The target was a B12-binding domain-containing protein from the Terrabacteria group.

Target sequence: MAQQRKKIKVLLAQFPLETHSRGMFTVAGQLRDAGMEVVLIGNELPERVIETAIQEDVDVIGISTYCGGELALGSDLLKAAEEKGIKDSTVFLMGGIFPPKDIPKLKEMGFSNTFLSATREEIVSCIEKAVAEKRGAS

Starting nanobody binder, numbered sequentially along the chain: QVQLQESGGGLVQPGGSLRLSCAASGDVSSIQRMGWYRQSPGKQRELVATISSNGVTYHVYSVKGRFTISRENAKNAWYLQMNSLKPEDTGVYYCHARRIGLPSSWGQGTQVTVSS

Folding the sequences together gives this model.
């Protein structure tokens, strides 16, 4: 019996004013090597990220941030997702570095935490688990 | 495991109206989001409108106020009411159903042509 493999489709973006993109390119390569489809966009405002996600029909939105604003811009992103009806059908991840006190708040909004500089297996496993959980929660 | 069938396309004059229908069968209770996309010759498919399982709608700016996405739960059907049609609305319209992490389901497309 042939098993059709579907690709998890991931949108990767940075919020405005982020200047460190090398990590995001590395992650994009790792996800592609693991068989995922990756749409890589530059620095964008939350509403534009959500519009692109709907247009590209993605499963996952991953945001990279190192320069602060994770709470305010993360909240704006999830508000836009809820307003456009995709919050319940999309996985939201945030990578980078945050004060530890922000991690519980980000999770409450609907983001997964970033983890240590991770192997491909750790990043891929996180995405696969999150997608499966969101599909089962329906 | 979701099958989609569009209908209602056709030729119409500018300013006219059409109503597209999408009938869904199979595992319809698991659909998280339905949408309409369109594709003009030589262009990439573009979003038109979506409706979530909770009834939250989103319409792109170019159709807002003219097009309305809706659903009829009793018939497992979704609609796109298109009013005040313009030549730039010409294209093939596709119904779309999403379950996260699974391949999207697409209809075969229905042609909409707006010309005098």

All structures and effects on binding reported here were computed, and none was measured.

## Step 1: Positions 96 and 102

His96Tyr/Leu102Phe, in the binder's CDR3, lowered predicted affinity, so the starting design remained the running best. His96 had hydrogen-bonded to target Asp57, whereas tyrosine only rested against it. Phe102 kept leucine's contact with target Arg135 and also reached Gln3 and Arg5, but binder Leu47 and Ile100 each lost some packing. The new contacts apparently did not repay these losses.

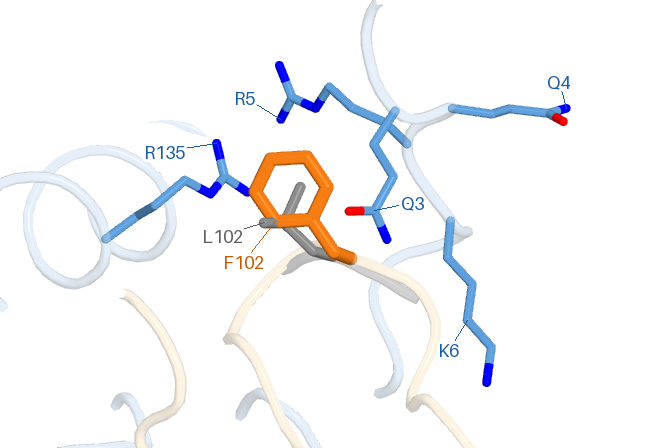
Leu102Phe is shown near target Gln3, Arg5 and Arg135, with the old side chain gray, the new one orange and target residues blue. Here and below, any dashes link polar atoms that lie close in one sampled model; the text counts only contacts that most of the models share.

## Step 2: Positions 50 and 58

With Thr50Trp/Tyr58Glu in CDR2, computed binding went down sharply, and the pair was discarded. Tyr58 had lain against target Ile54 and Lys84, which Thr50 only grazed. The variant could not be placed reliably on the target. Loss of aromatic packing or crowding by tryptophan could have been responsible.

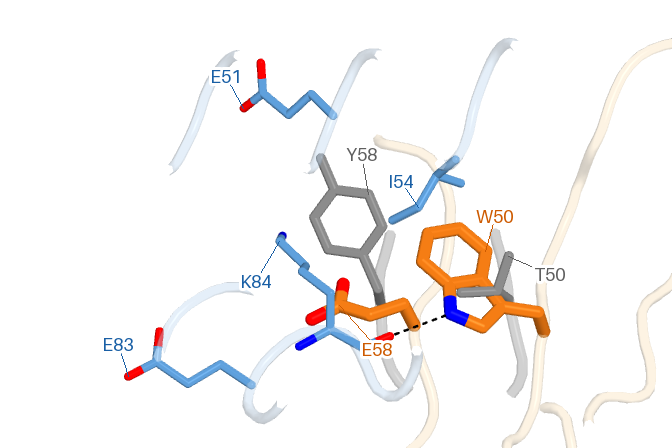
Thr50Trp/Tyr58Glu is shown with target Glu51, Ile54, Glu83 and Lys84.

## Step 3: Positions 54, 98 and 100

Asn54Arg/Arg98Ser/Ile100Phe raised predicted affinity and became the running best. In CDR2, Arg54 turned a hydrogen bond with target Asp88 into a salt bridge. In CDR3, Ser98 gave up arginine's salt bridges to target Asp57 and Asp59 but hydrogen-bonded to Asp57, while binder His96 and Ser104 lost their bonds to that residue.

Like isoleucine, Phe100 lay against target Asp59, Lys134 and Arg135, but it exchanged Thr90 for Ser89 and Val131. An aromatic ring suits a surface of valine and the aliphatic stems of lysine and arginine, although no single substitution could be credited.

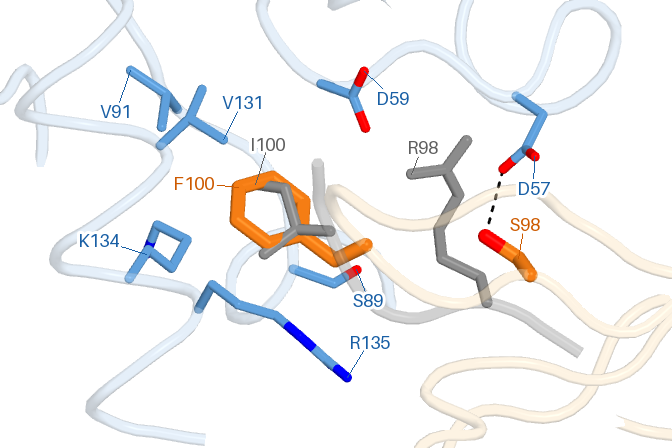
Arg98Ser/Ile100Phe is shown with target Asp57, Asp59, Val131, Lys134 and Arg135.

## Step 4: Positions 58 and 102

The Tyr58Leu/Leu102Ile variant was expected to be a much weaker binder and was set aside. Its bound arrangement was too uncertain to assign contacts. Leucine is hydrophobic but shorter than tyrosine and not flat, so it may have covered target Ile54 and Lys84 poorly. The effect of Ile102 was not separated.

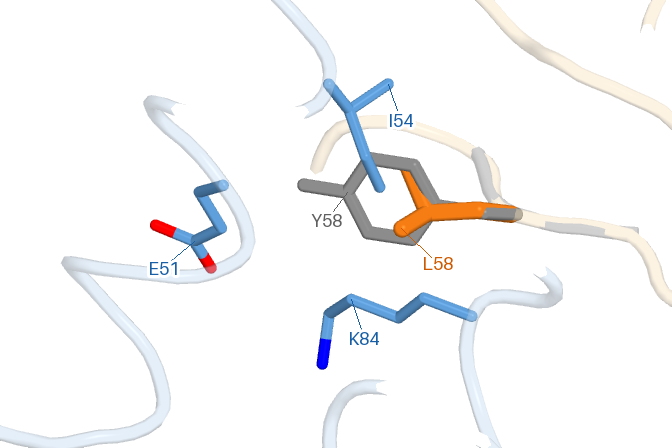
Tyr58Leu is overlaid on the earlier design's pose beside target Glu51, Ile54 and Lys84.

## Step 5: Positions 58 and 98

Predicted affinity was far lower with Tyr58Phe/Ser98Asp, and the running best stood. No dependable model of the complex emerged. Phe58 retained the ring and lacked only the hydroxyl, while Asp98 put a negative charge where serine had bonded to target Asp57. Repulsion between carboxylates was a plausible cause, though the missing hydroxyl may also have mattered.

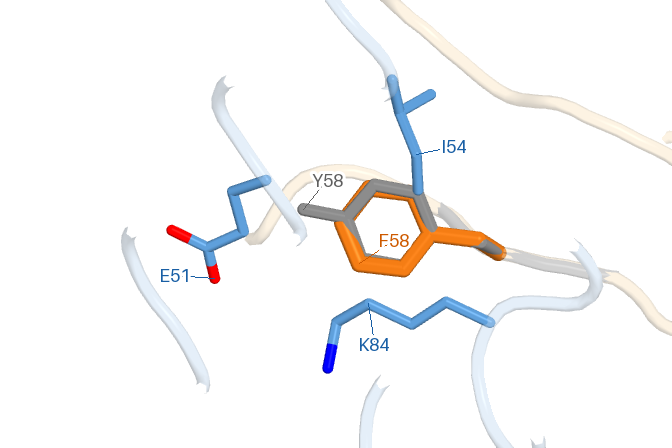
Tyr58Phe is overlaid on the earlier design's pose beside target Glu51, Ile54 and Lys84.

## Step 6: Position 52

Computed binding went up with Ser52Asn alone, and this CDR2 substitution was carried forward. Serine had simply touched target Gly85. Asparagine kept that contact and added a hydrogen bond to the glycine backbone, and binder Thr50 settled against target Ile54. The longer amide side chain probably helped by reaching a main-chain partner that serine had left unused.

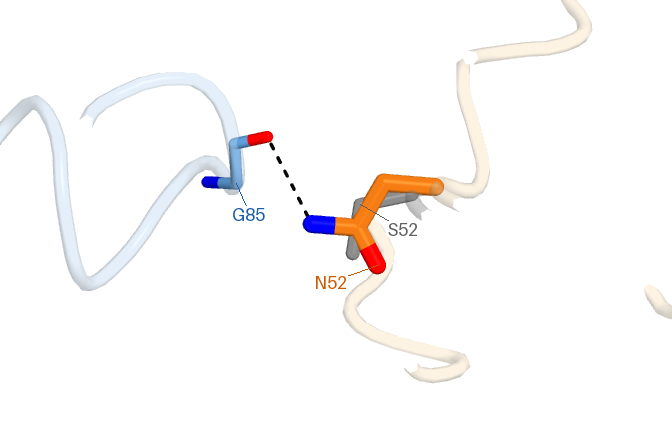
Ser52Asn is shown next to target Gly85.

## Step 7: Positions 101 and 102

Gly101Thr/Leu102Ile, in CDR3, was expected to enhance affinity and joined the running best. Glycine had only brushed target Lys6 and Arg135. Thr101 hydrogen-bonded through its backbone to target Asp59 and the Lys6 backbone, packed against Asp59, and bonded to Arg135. Binder Gln32 and Pro103 also gained packing.

Ile102 touched target Gln3 as leucine had, so the contacts pointed to threonine, whose branched side chain may also have steadied the loop. Its effect was not isolated, however.

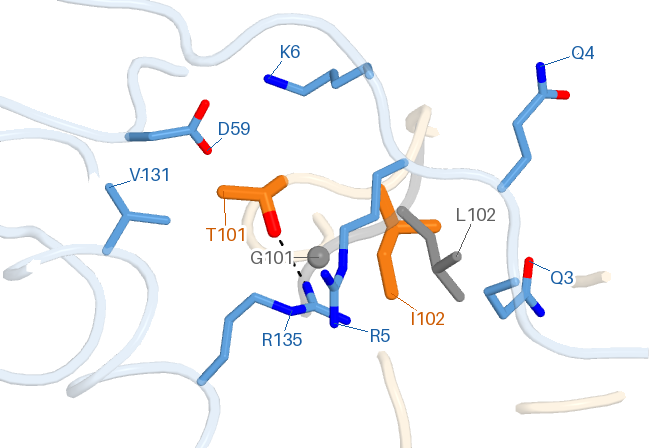
Gly101Thr/Leu102Ile is shown with target Gln3, Lys6, Asp59 and Arg135.

## Step 8: Positions 58, 102 and 103

Tyr58Asp/Ile102Trp/Pro103Leu lowered predicted affinity greatly and was rejected. Tyr58 had covered target Glu51, Ile54 and Lys84, while Ile102 and Pro103 had lined the target loop from Gln3 to Lys6. The variant had no reliable placement. Possible causes included an acid near target Glu51, the bulk of tryptophan and the loss of proline's rigidity.

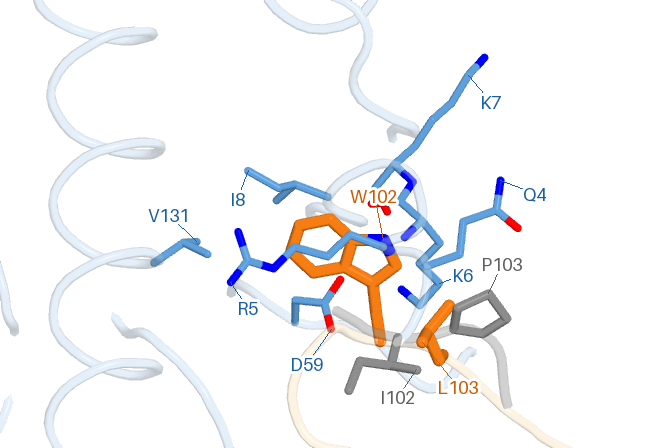
Ile102Trp/Pro103Leu is overlaid on the earlier design's pose near target Gln4 to Ile8, Asp59 and Val131.

## Step 9: Positions 98, 99 and 102

Computed binding fell steeply with Ser98Asn/Arg99Lys/Ile102Leu, which was not kept. Asn98 still bonded to target Asp57, Lys99 lost arginine's marginal contacts, and Leu102 left target Gln3 to graze Arg5 and Lys6. Elsewhere, binder Tyr37 and Pro103 lost contacts while Arg45, His96 and Phe100 gained them. These mixed changes did not explain so large a drop.

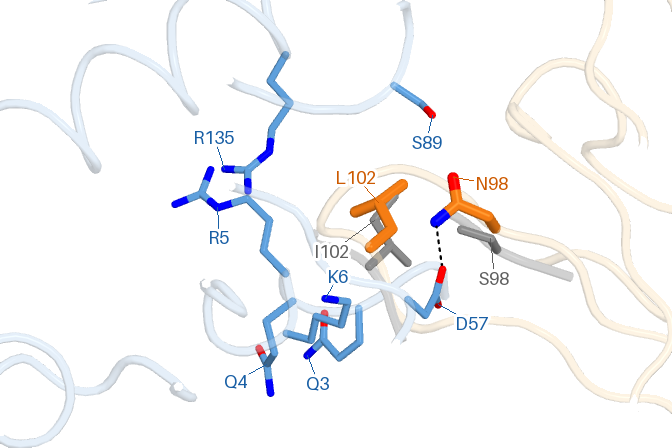
Ser98Asn/Ile102Leu is shown with target Gln3, Arg5, Lys6 and Asp57.

## Step 10: Positions 50 and 98

Thr50Arg/Ser98Leu was expected to reduce affinity greatly, leaving the running best unchanged. The new contacts could not be modelled with confidence. Leucine has no side-chain donor to replace serine's bond to target Asp57, and arginine may have been too long for threonine's place near target Ile54.

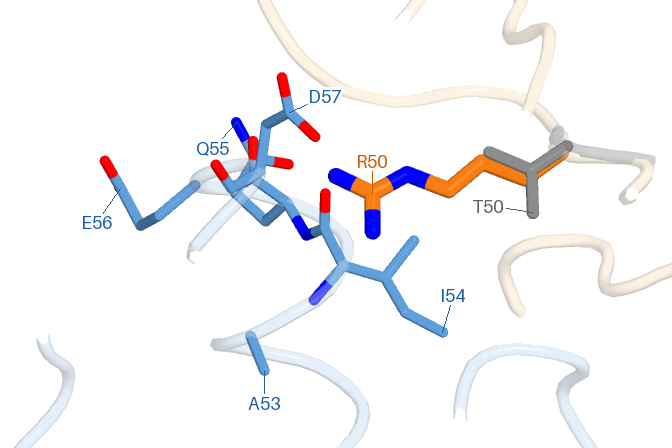
Thr50Arg is overlaid on the earlier design's pose beside target Ala53 to Asp57.

## Step 11: Positions 52 and 101

The double reversion Asn52Ser/Thr101Gly gave a far lower predicted affinity and was dropped. Ser52 still touched target Gly85 but lacked the hydrogen bond. Gly101 made backbone bonds to target Asp59 and Arg135, but lost the Lys6 bond and the packing against Asp59. This agreed with steps 6 and 7, and suggested that Ile102, still present, could not sustain those gains alone.

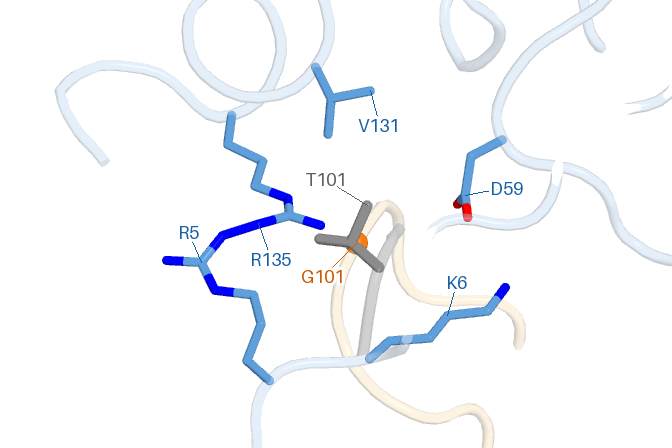
Thr101Gly is shown with target Lys6, Asp59 and Arg135.

## Step 12: Positions 52 and 100

Asn52Ser/Phe100Asn was expected to give a much weaker binder and was not adopted. Ser52 again lost the bond to target Gly85. Phe100 had spanned target Asp59, Val91, Val131, Lys134 and Arg135, of which the small, polar asparagine retained only Arg135. Binder Thr101 also lost its hold on target Asp59, suggesting that the ring helped position its neighbor.

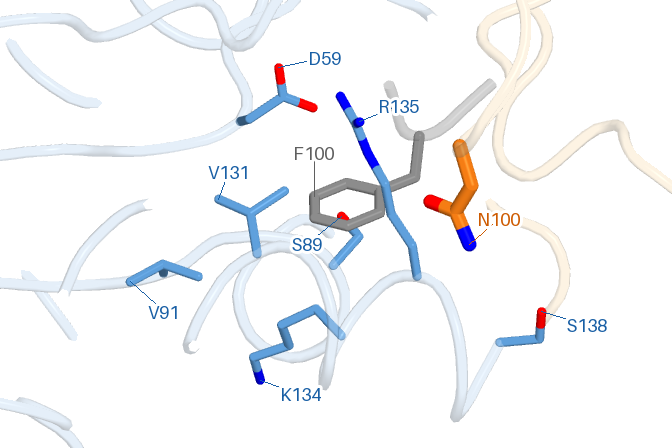
Phe100Asn is shown with target Asp59, Val91, Val131, Lys134 and Arg135.

## Step 13: Positions 57 and 100

With Thr57Pro/Phe100Trp, computed binding went far down, and the running best was retained. Trp100 touched target Ser89, Lys134 and Arg135 but no longer Asp59 or the two valines, and binder Tyr37 and Thr101 lost hydrogen bonds. The larger ring seemingly could not sit where phenylalanine had. Binder position 57 only skimmed target Glu83 before and after, although proline could have strained CDR2.

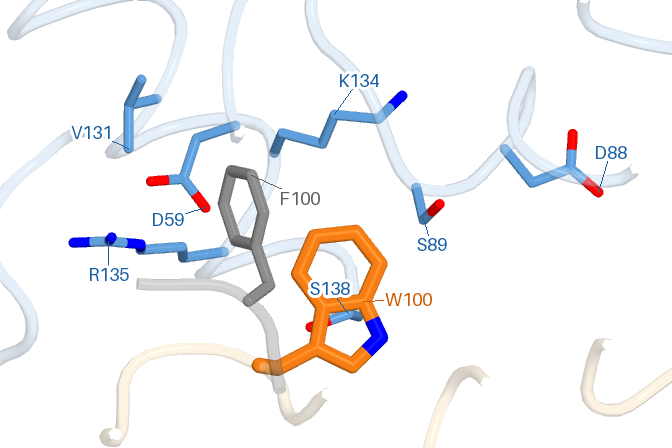
Phe100Trp is shown with target Asp59, Ser89, Val131, Lys134 and Arg135.

## Step 14: Positions 50 and 101

Predicted affinity was much lower for Thr50Arg/Thr101Val, which was discarded. No trustworthy bound arrangement was found. Valine resembles threonine in shape but has no hydroxyl to offer target Arg135. Because Arg50 had also accompanied the large drop in step 10, this variant did not establish a need for that hydroxyl.

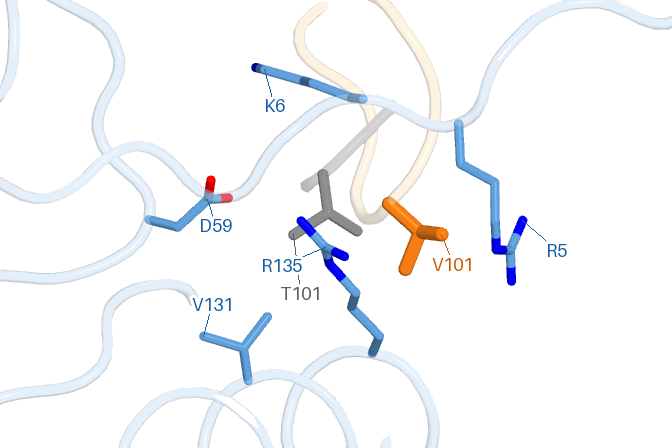
Thr101Val is overlaid on the earlier design's pose near target Lys6, Asp59 and Arg135.

## Step 15: Positions 99, 101 and 102

Arg99Gly/Thr101Gly/Ile102Leu was expected to reduce affinity severely and was not carried forward. Gly99 made no lasting contact, and Gly101 replaced threonine's hydrogen-bond network with a faint touch on target Arg135. Leu102 left target Gln3, and binder Pro103 came away from target Arg5 and Lys6. Two added glycines may have made CDR3 too flexible to hold these contacts.

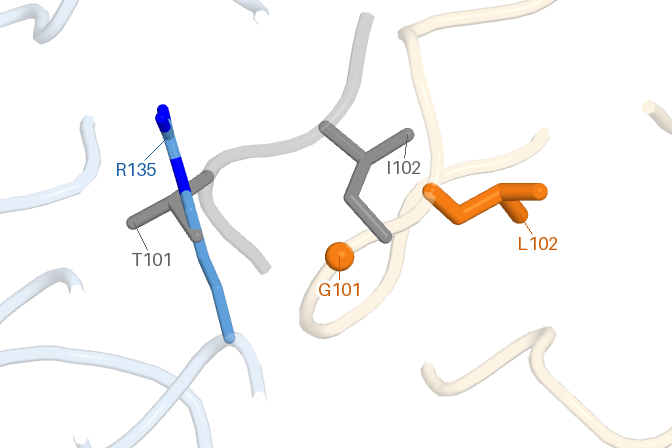
Thr101Gly/Ile102Leu is shown near target Arg135, with the old binder laid onto the new pose.

## The resulting design

The overall best design came from step 7 and carried Ser52Asn/Asn54Arg/Arg98Ser/Ile100Phe/Gly101Thr/Leu102Ile. Its predicted affinity was far higher than that of the starting nanobody, and its interface was modelled with confidence.

Final sequence: QVQLQESGGGLVQPGGSLRLSCAASGDVSSIQRMGWYRQSPGKQRELVATINSRGVTYHVYSVKGRFTISRENAKNAWYLQMNSLKPEDTGVYYCHASRFTIPSSWGQGTQVTVSS

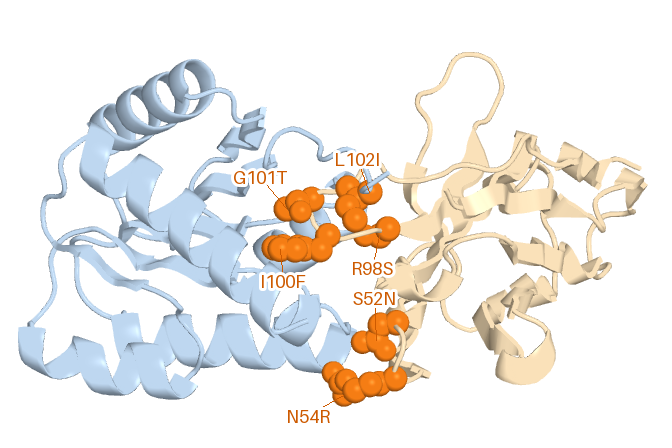
The whole final complex is shown with the target pale blue, the binder pale orange and the side chains that differ from the start as orange spheres.

In CDR3, the predictions favored phenylalanine at 100 against target Val91, Val131, Lys134 and Arg135, and threonine at 101 linking target Lys6, Asp59 and Arg135. These were accompanied by a small hydrogen-bond donor, Ser98, at target Asp57, and by Ile102 and Pro103 along the target's N-terminal loop.

In CDR2, they favored asparagine at 52 for the target Gly85 backbone, the only substitution tested alone. They also favored arginine at 54 for target Glu82 and Asp88, and tyrosine at 58 over target Glu51, Ile54 and Lys84. Binder Arg33, paired with target Asp57, and framework Tyr37 and Leu47, against target Ile54 and Gln55, also carried the interface but were never varied.

The predictions disfavored variants that replaced Tyr58, put a large residue at 50, exchanged Phe100 for asparagine or tryptophan, returned glycine to 101, or gave 98 an acidic or hydrophobic side chain. Each of these cautions was inferred from substitutions made in combination.